# Reading a charged helical surface: an antibody Fv against a response regulator

The target is a response regulator transcription factor from an Anaerolineae bacterium, possibly just one domain of it. Proteins of this family typically switch genes on or off in response to signals.

Target sequence: MSRARRWSEEVEKLWLNLTERERTAAKALANGLENKAIATAMVVNLRTTETHVSKILDKLCVDSRLQAALWVRDHLPESWWR

The surface in question is mostly helical, and it poses a mixed chemical problem. Positive side chains (K13, R47, K55, K59) lie among negative ones (E10, E50, D58, D63), with greasy leucines such as L14 and L57 between them. A short loop, C61 to D63, adds exposed backbone. A binder must decide where to offer charge, where to offer grease, and where to offer neither.

The binder is an antibody Fv, a VH domain paired with a VL domain.

Starting binder sequence: VH: QVQLVQSGAEVKKPGSSVKVSCKASGGIISLLLISWVRQAPGQGLEWMGWIKQILGKTNYAQKFQGRVIITADESSNTAYMELNSLKSEDTAVYYCAKPMAFRYHPGDDDDDDDKPIWGQGTMVTVSS VL: DIVLTQTPLSLPVSLGDQASISCRSSQSLLSSDGNTYLHWYLQKPGQSPKLLIYKVSNRYSGVPDRFSGSGSGTDFTLKISRVEAEDLGVYFCSQTNPSRRWTFGAGTKLELK

Predicted complex (target, then binder):
Amino acid sequence: MSRARRWSEEVEKLWLNLTERERTAAKALANGLENKAIATAMVVNLRTTETHVSKILDKLCVDSRLQAALWVRDHLPESWWR
Amino acid sequence: QVQLVQSGAEVKKPGSSVKVSCKASGGIISLLLISWVRQAPGQGLEWMGWIKQILGKTNYAQKFQGRVIITADESSNTAYMELNSLKSEDTAVYYCAKPMAFRYHPGDDDDDDDKPIWGQGTMVTVSS
Amino acid sequence: DIVLTQTPLSLPVSLGDQASISCRSSQSLLSSDGNTYLHWYLQKPGQSPKLLIYKVSNRYSGVPDRFSGSGSGTDFTLKISRVEAEDLGVYFCSQTNPSRRWTFGAGTKLELK
Repeated sequence: MSRARRWSEEVEKLWLNLTERERTAAKALANGLENKAIATAMVVNLRTTETHVSKILDKLCVDSRLQAALWVRDHLPESWWR
Repeated sequence: QVQLVQSGAEVKKPGSSVKVSCKASGGIISLLLISWVRQAPGQGLEWMGWIKQILGKTNYAQKFQGRVIITADESSNTAYMELNSLKSEDTAVYYCAKPMAFRYHPGDDDDDDDKPIWGQGTMVTVSS
Repeated sequence: DIVLTQTPLSLPVSLGDQASISCRSSQSLLSSDGNTYLHWYLQKPGQSPKLLIYKVSNRYSGVPDRFSGSGSGTDFTLKISRVEAEDLGVYFCSQTNPSRRWTFGAGTKLELK
């Protein structure tokens, strides 16, 4: 928690615009899980996991899963994703 | 379901400006990526720019940089496109659209944010 | 920005004909994720454009199977196996990239002879 974070109404709206499954996958990204591990943890197939990751990237307007993971770590309370 | 309803047709003089509105229903405008696309009579589609207000981001096509301003107002749930220094060549139908999500893939639970939606179009005529 | 070049610009047909429309991009549309974000729209007279085909070859919901798309890299084709009256209009290829810059081909008008 050495880095300043800003939880705001805008960040909350963006986070809640993800579906429940997408939020679960986004938290897994923030913990460094690869798609196979995400699929296992969520009890879904790999294609479904890829779809969730793609929707997260589009909704956050980021270009990579690393950027999505950093967005979660930078903007959400640590207790929500750890 | 998201719907986009645009303001009515306008007749403008050269050198003036136009501001077209695009009101969202069934969705929150600030969370959507809203693109503006125009089509001159008998011509193709021409992308002008987009806004995603919640991220504080806009992106403009090079051709329109400096002449177009795209904004959104969360309180009225409305996006706007303003085009300045109008010329006769700017006579066109102007559309707002929520484009298909970049990485769209159909699933059992497609949400409204993934699907493409177009407004009905707004005719802007620039004449003396 | 990416340029999409469609040919032909006008395609006169009789009902029941096969139609074929080409789209060529100024650079490869293959994304780093292995997908190609090349799409096809139909604009019927007096209407806004409607999505037909996404990611080269996938039919959008409700699109008849007489429509098919193919291609890779820089060369793409839309085919209509048997043209019906409701297929008349202007067809656009289109692309989006990671920065969501949206570009369109000039259009191909499918019209009766």

Residues marked VH or VL belong to the binder, and the others named here are the target's. Numbering is sequential along each chain, not an antibody scheme. Nobody has measured binding here: every structure and every outcome below is computed by a structure prediction model.

Each trial starts from the running best, which at first is the starting binder. For that binder, the model does not settle on a trustworthy way of docking, so its contacts cannot be read.

## Trial 1: VH L33W

Q: I'm deciding whether to order the VH L33W variant, which puts a large aromatic ring in CDR-H1. Is it predicted to bind the target better or worse than the running best?

A: Worse; predicted binding drops, and the starting binder remains the running best. Neither version docks in a way the model trusts, so no contact explains the loss. Tryptophan is much bulkier than leucine and may simply fit poorly, but that is a guess from size alone.

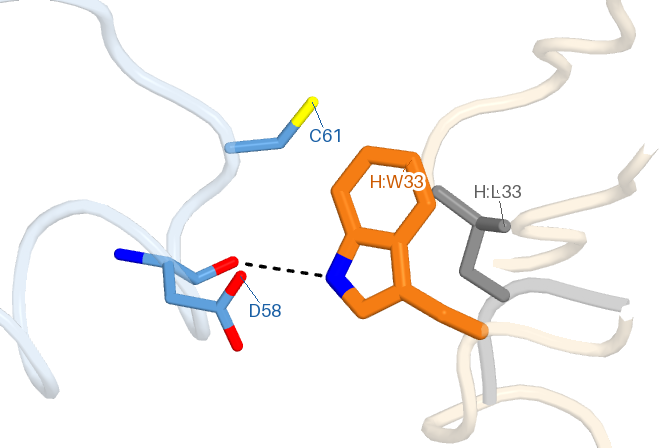
Close-up of VH L33W near target D58 and C61, with the old side chain in gray, the new one in orange and the target's residues in blue. In every panel, a dashed line is a polar contact in that particular model; the text follows the consensus of the predictions, so the two can differ.

## Trial 2: VH A101P

Q: If we make VH A101P, in CDR-H3, do we lose affinity?

A: No, predicted affinity is about the same, and the running best does not change. With the substitution, VH P101 is modelled against target D58. There is no reliable earlier arrangement to compare it with, so we cannot say whether this contact is new. On its own, it brings no predicted gain here.

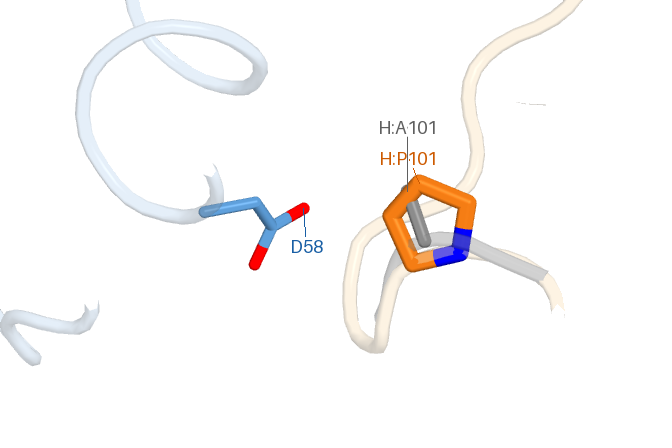
Close-up of VH A101P beside target D58.

## Trial 3: VH D111Q

Q: Is the VH D111Q variant, which removes a negative charge from CDR-H3, predicted to be a stronger binder than the running best?

A: No, it is predicted to be about equivalent, so the starting binder stays in place. Glutamine keeps the polarity of aspartate but not its charge. Docking is unsettled both before and after, so the result says little about what this position would do in a well-defined interface.

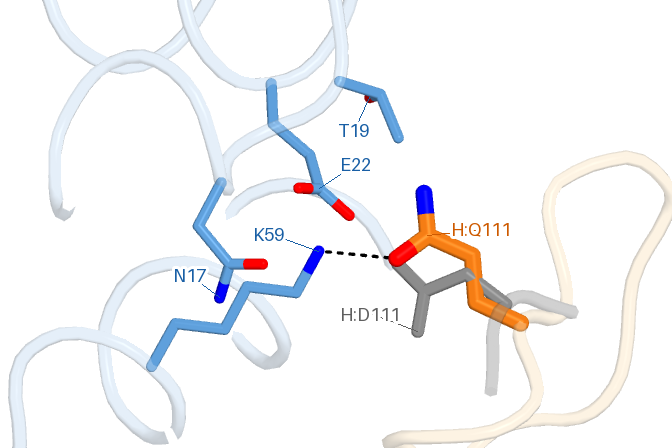
Close-up of VH D111Q with target N17, T19, E22 and K59.

## Trial 4: VH I28D

Q: Should VH I28D, which places an acid in CDR-H1, be avoided?

A: No, it is predicted to boost binding by a large margin, and it becomes the running best. The new VH D28 forms a salt bridge with target K13. The old isoleucine's contacts cannot be read, but a greasy side chain could not have made that pairing. Opposite charges meeting is the likely reason for the gain.

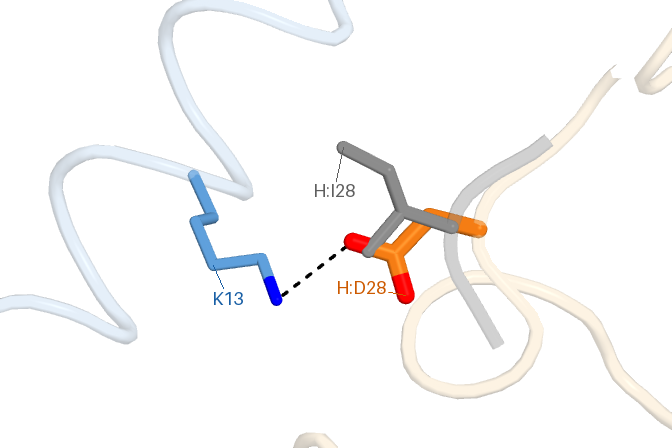
Close-up of VH I28D beside target K13.

## Trial 5: VH G107A and VH D108F

Q: I'm deciding whether to order a variant with two neighbouring CDR-H3 substitutions, VH G107A and VH D108F. Is it predicted to bind better or worse than the running best?

A: Neither, it's predicted to be about the same, and the running best is kept. Before the change, neither residue holds a steady contact with the target. Afterwards VH A107 still has none, while VH F108 rests against target T51. A large aromatic ring gains little from one small, partly polar threonine, it seems. The pair was tried together, so the two effects cannot be separated.

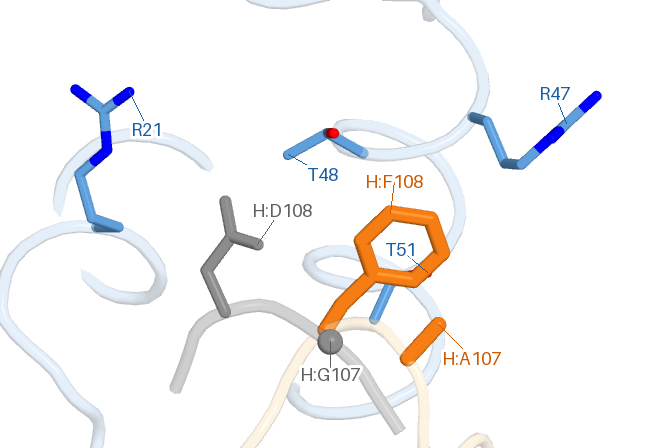
Close-up of VH G107A and VH D108F with target R21, R47, T48 and T51.

## Trial 6: VH R103H and VL P98S

Q: If we combine VH R103H, in CDR-H3, with VL P98S, in CDR-L3, do we lose affinity?

A: No, we are predicted to gain it, and the double variant becomes the running best. VH R103 sits against target S54, L57 and D58, pairs with D58 through a salt bridge, and hydrogen-bonds to it through its backbone. VH H103 keeps the same neighbours and the backbone bond, but a side-chain hydrogen bond to D58 replaces the salt bridge. VL S98, formerly without a steady contact, now touches target D63. Elsewhere, VH K52 loses its contact with C61. Which substitution helps, or whether both do, remains open.

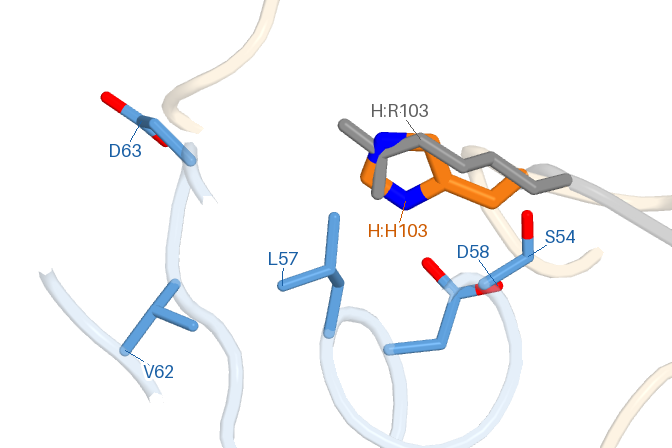
Close-up of VH R103H with target S54, L57, D58, V62 and D63.

## Trial 7: VH F102K

Q: Is the VH F102K variant, which swaps an aromatic ring for a positive charge in CDR-H3, predicted to be a stronger binder than the running best?

A: Yes, stronger, and it is carried forward. VH F102 makes only slight contact with target D58. VH K102 forms a salt bridge with D63 and a backbone hydrogen bond to D58. Nearby, VH H103 gains a hydrogen bond to D63 and VH H105 one to T51, while VL R100 trades its salt bridge with D63 for a hydrogen bond to the backbone of C61. A positive side chain plausibly suits this acidic corner better than a neutral ring.

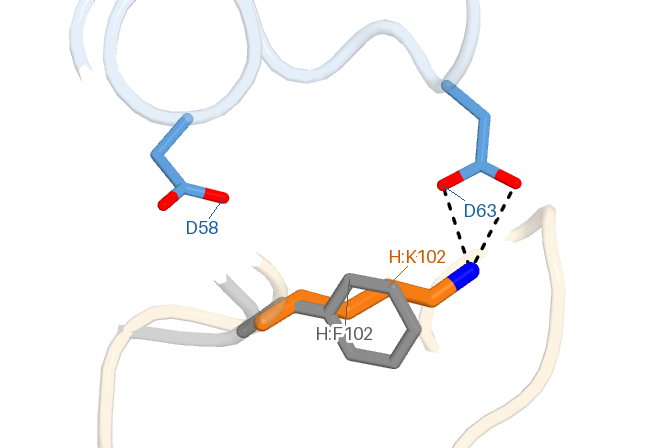
Close-up of VH F102K with target D58 and D63.

## Trial 8: VH I54P and VH D111Y

Q: Should the pair VH I54P, in CDR-H2, and VH D111Y, in CDR-H3, be avoided?

A: Yes, predicted binding drops by a large margin, and the running best stands. VH P54 still rests against target E10, K13 and L14, just as VH I54 does. VH D111, however, has a salt bridge with K55 that VH Y111 replaces with only a light touch. The whole docking arrangement also shifts, and the salt bridge between VH K102 and D63 is lost. Losing a charge pair may contribute, but the two substitutions cannot be judged separately.

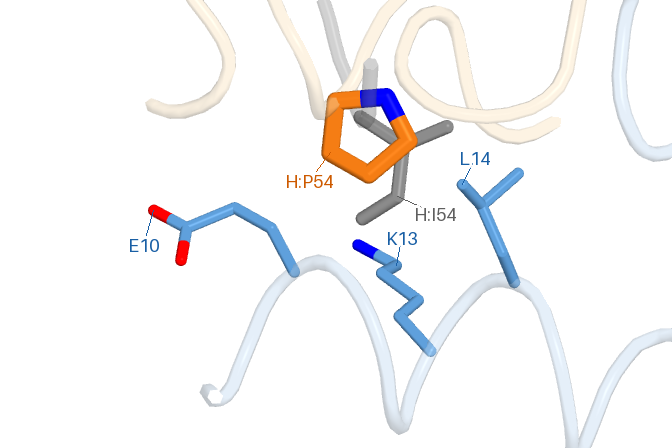
Close-up of VH I54P with target E10, K13 and L14.

## Trial 9: VH I54S

Q: I'm deciding whether to order the VH I54S variant, a single substitution in CDR-H2. Is it predicted to bind better or worse than the running best?

A: Worse; predicted binding drops, and the running best is unchanged. VH I54 lies against target E10, K13 and L14. VH S54 reaches E10 and L14 only lightly and loses K13. VL R100 gains a salt bridge with D63, yet the prediction still falls. Serine is small and polar, so it probably cannot replace isoleucine's greasy bulk.

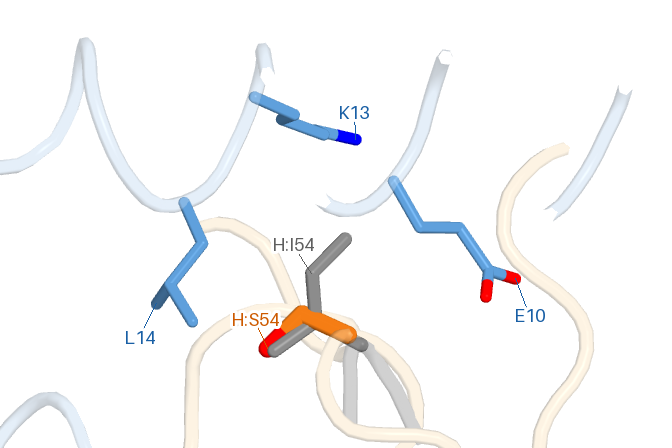
Close-up of VH I54S with target E10, K13 and L14.

## Trial 10: VL R100F

Q: If we make VL R100F, in CDR-L3, do we lose affinity?

A: Yes, predicted affinity falls by a large margin, so the substitution is not kept. The side chain of VL R100 forms a salt bridge with target D58, hydrogen-bonds to the backbone of C61 and V62, and lies against C61. VL F100 still touches D58 and C61, but only by contact. The salt bridge between VH K102 and D63 disappears as well. Phenylalanine has neither the charge nor the hydrogen-bonding groups of arginine, which likely explains much of the loss.

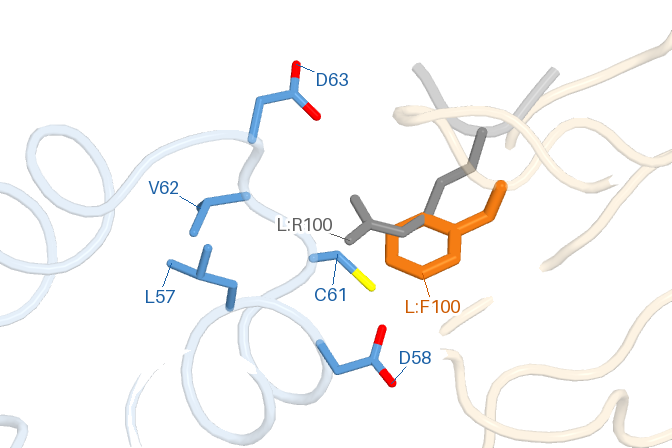
Close-up of VL R100F with target L57, D58, C61, V62 and D63.

## Trial 11: VH D28L

Q: Is the VH D28L variant, which returns a greasy side chain to this CDR-H1 position, predicted to be a stronger binder than the running best?

A: No, it is predicted to be far weaker, and the running best keeps its aspartate. VH D28 holds a salt bridge with target K13, while VH L28 has no steady contact at all. The neighbouring VH S30 also loses its hydrogen bond to K13. A new salt bridge between VL R100 and D63 does not make up the difference. The likely reason is that leucine offers K13 no charge to pair with.

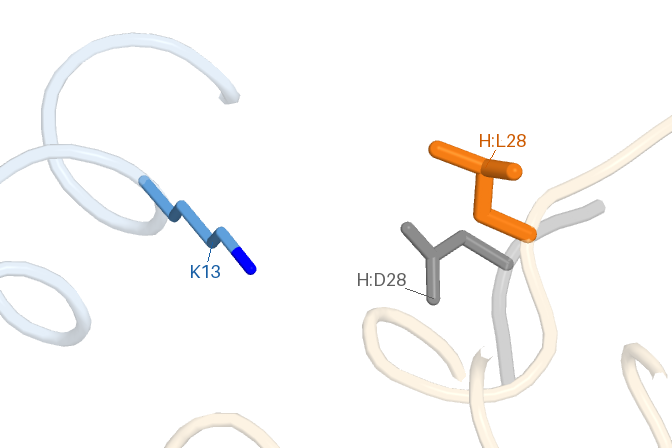
Close-up of VH D28L beside target K13.

## Trial 12: VH L31H

Q: Should VH L31H, also in CDR-H1, be avoided?

A: Yes, predicted binding drops by a large margin, and the running best stays. VH L31 nestles against target K13 and N17. VH H31 keeps N17, even adding a hydrogen bond to it, but loses K13. Around it, VH D28 and VH S30 both lose their bonds to K13. A polar ring seems a poor substitute for a greasy side chain here, and one extra hydrogen bond does not repay the cost.

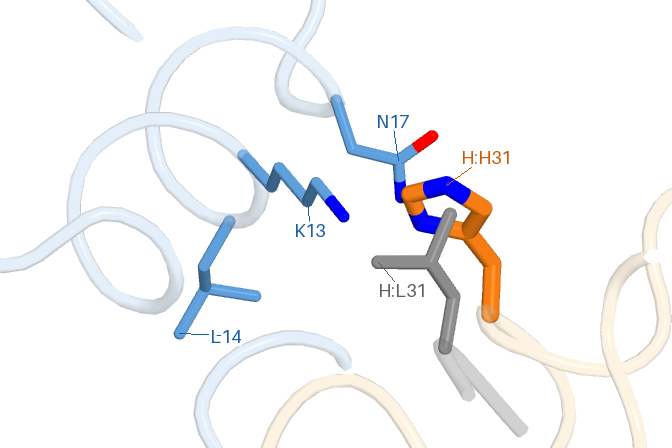
Close-up of VH L31H with target K13, L14 and N17.

## Trial 13: VH K102W

Q: I'm deciding whether to order the VH K102W variant, which puts an aromatic ring back into this part of CDR-H3. Is it predicted to bind better or worse than the running best?

A: Far worse; predicted binding drops sharply, and lysine stays. VH K102 has a salt bridge with target D63 and a backbone hydrogen bond to D58. VH W102 has neither, only a faint contact with D58. Hydrogen bonds from VH H103 to D63, VH H105 to T51 and VL R100 to the backbone of C61 go too. Tryptophan is neutral, so it cannot pair with D63 as lysine does.

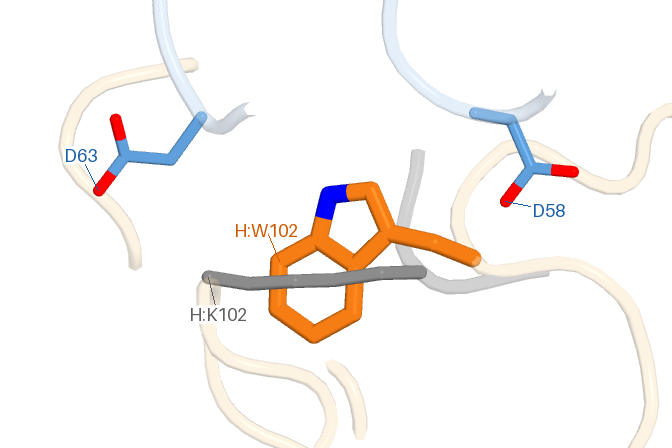
Close-up of VH K102W with target D58 and D63.

## Trial 14: VH A101P

Q: If we make VH A101P again, now on the current running best, do we lose affinity?

A: No, we are predicted to gain it, and this variant becomes the running best. The same substitution was neutral on the starting binder. Both VH A101 and VH P101 rest against target D58, so the listed contacts do not explain the improvement. Proline is more rigid than alanine, which might help now that the surrounding interface is better defined, but that is only an inference.

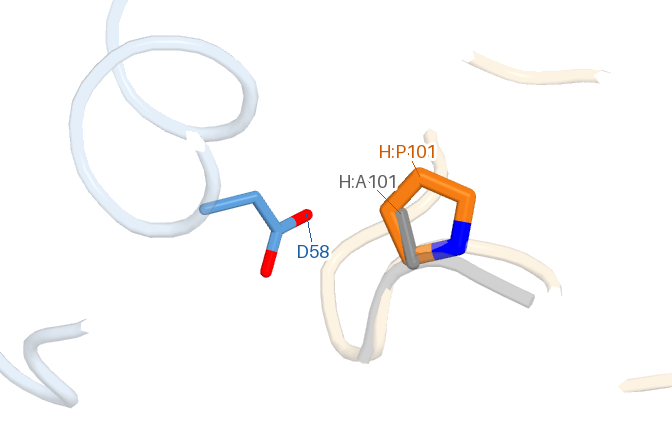
Close-up of VH A101P beside target D58, in the later design.

## Trial 15: VH Q53R

Q: Is the VH Q53R variant, which adds a positive charge to CDR-H2, predicted to be a stronger binder than the running best?

A: No, it is predicted to be about equivalent, and the running best is retained. Neither VH Q53 nor VH R53 holds a steady contact with the target. A charge without a partner would be expected to change little, which fits the result.

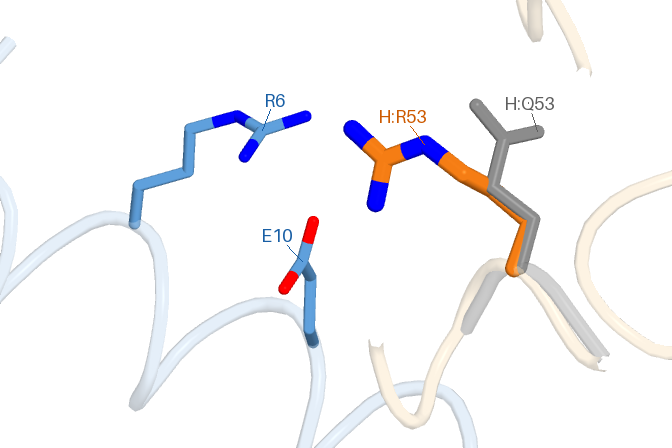
Close-up of VH Q53R with target R6 and E10.

## Trial 16: VH K102R

Q: Should VH K102R, which exchanges one positive side chain for another in CDR-H3, be avoided?

A: Yes, predicted binding drops, and lysine is kept. Both residues make the backbone hydrogen bond to target D58, but only VH K102 forms the salt bridge with D63. Arginine carries the same charge in a larger, differently shaped side chain, so fit probably matters here as well as charge.

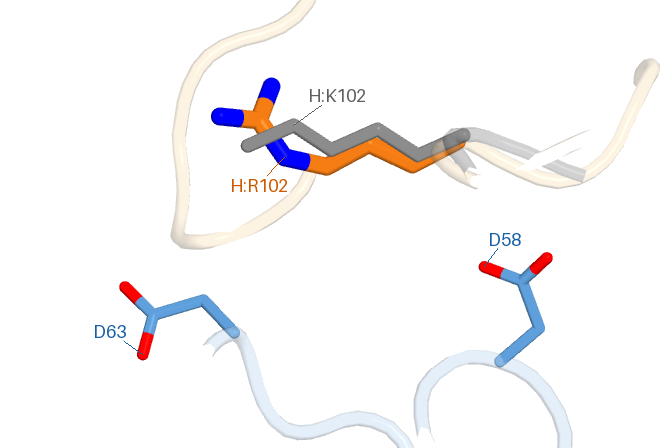
Close-up of VH K102R with target D58 and D63.

## The overall best

The best design is the one from trial 14. It carries VH I28D, A101P, F102K and R103H, plus VL P98S. It is predicted to bind far better than the starting binder, and the model is now confident in how it docks.

Final binder sequence: VH: QVQLVQSGAEVKKPGSSVKVSCKASGGDISLLLISWVRQAPGQGLEWMGWIKQILGKTNYAQKFQGRVIITADESSNTAYMELNSLKSEDTAVYYCAKPMPKHYHPGDDDDDDDKPIWGQGTMVTVSS VL: DIVLTQTPLSLPVSLGDQASISCRSSQSLLSSDGNTYLHWYLQKPGQSPKLLIYKVSNRYSGVPDRFSGSGSGTDFTLKISRVEAEDLGVYFCSQTNSSRRWTFGAGTKLELK

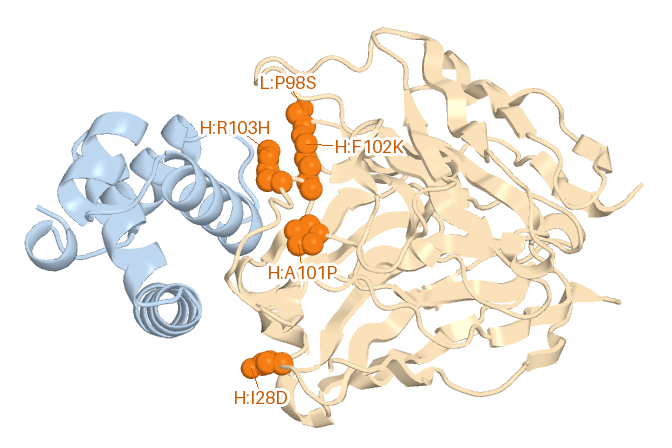
The whole final complex, with the target in pale blue, the binder in pale orange, and the side chains that differ from the start shown as orange spheres.

## What this target wants from a binder

The predictions favor an acid in CDR-H1 facing target K13. At VH 28, aspartate far outperforms both isoleucine and leucine. In the final model, VH E74 also forms a salt bridge with K13, and VH S30 hydrogen-bonds to it.

Beside that charge, they favor grease. VH L31 rests against K13, L14 and N17, and histidine there is costly. VH I54 covers E10, K13 and L14, and serine there is worse. Proline at 54 was tried only alongside VH D111Y, so its own effect is unknown.

At the acidic end, around D58 and D63, the predictions favor well-placed positive charge. VH 102 wants lysine: phenylalanine, tryptophan and even arginine all do worse. VL R100 joins a salt bridge to D58 with hydrogen bonds to loop backbone, and phenylalanine cannot replace it. VH H103 also bonds with this region, but its benefit was never separated from that of VL P98S.

Some lessons stay tentative. VH P101 helps only in the later design. VH D111 and D114 both pair with K55 in the final model, but losing D111 was neutral in the unsettled starting binder and harmful only alongside VH I54P. VH Q53 appears free to vary.

What to avoid, then, is a neutral side chain where a charge pair already holds, a small or polar one where grease covers the helix, and the assumption that equal charge means equal fit.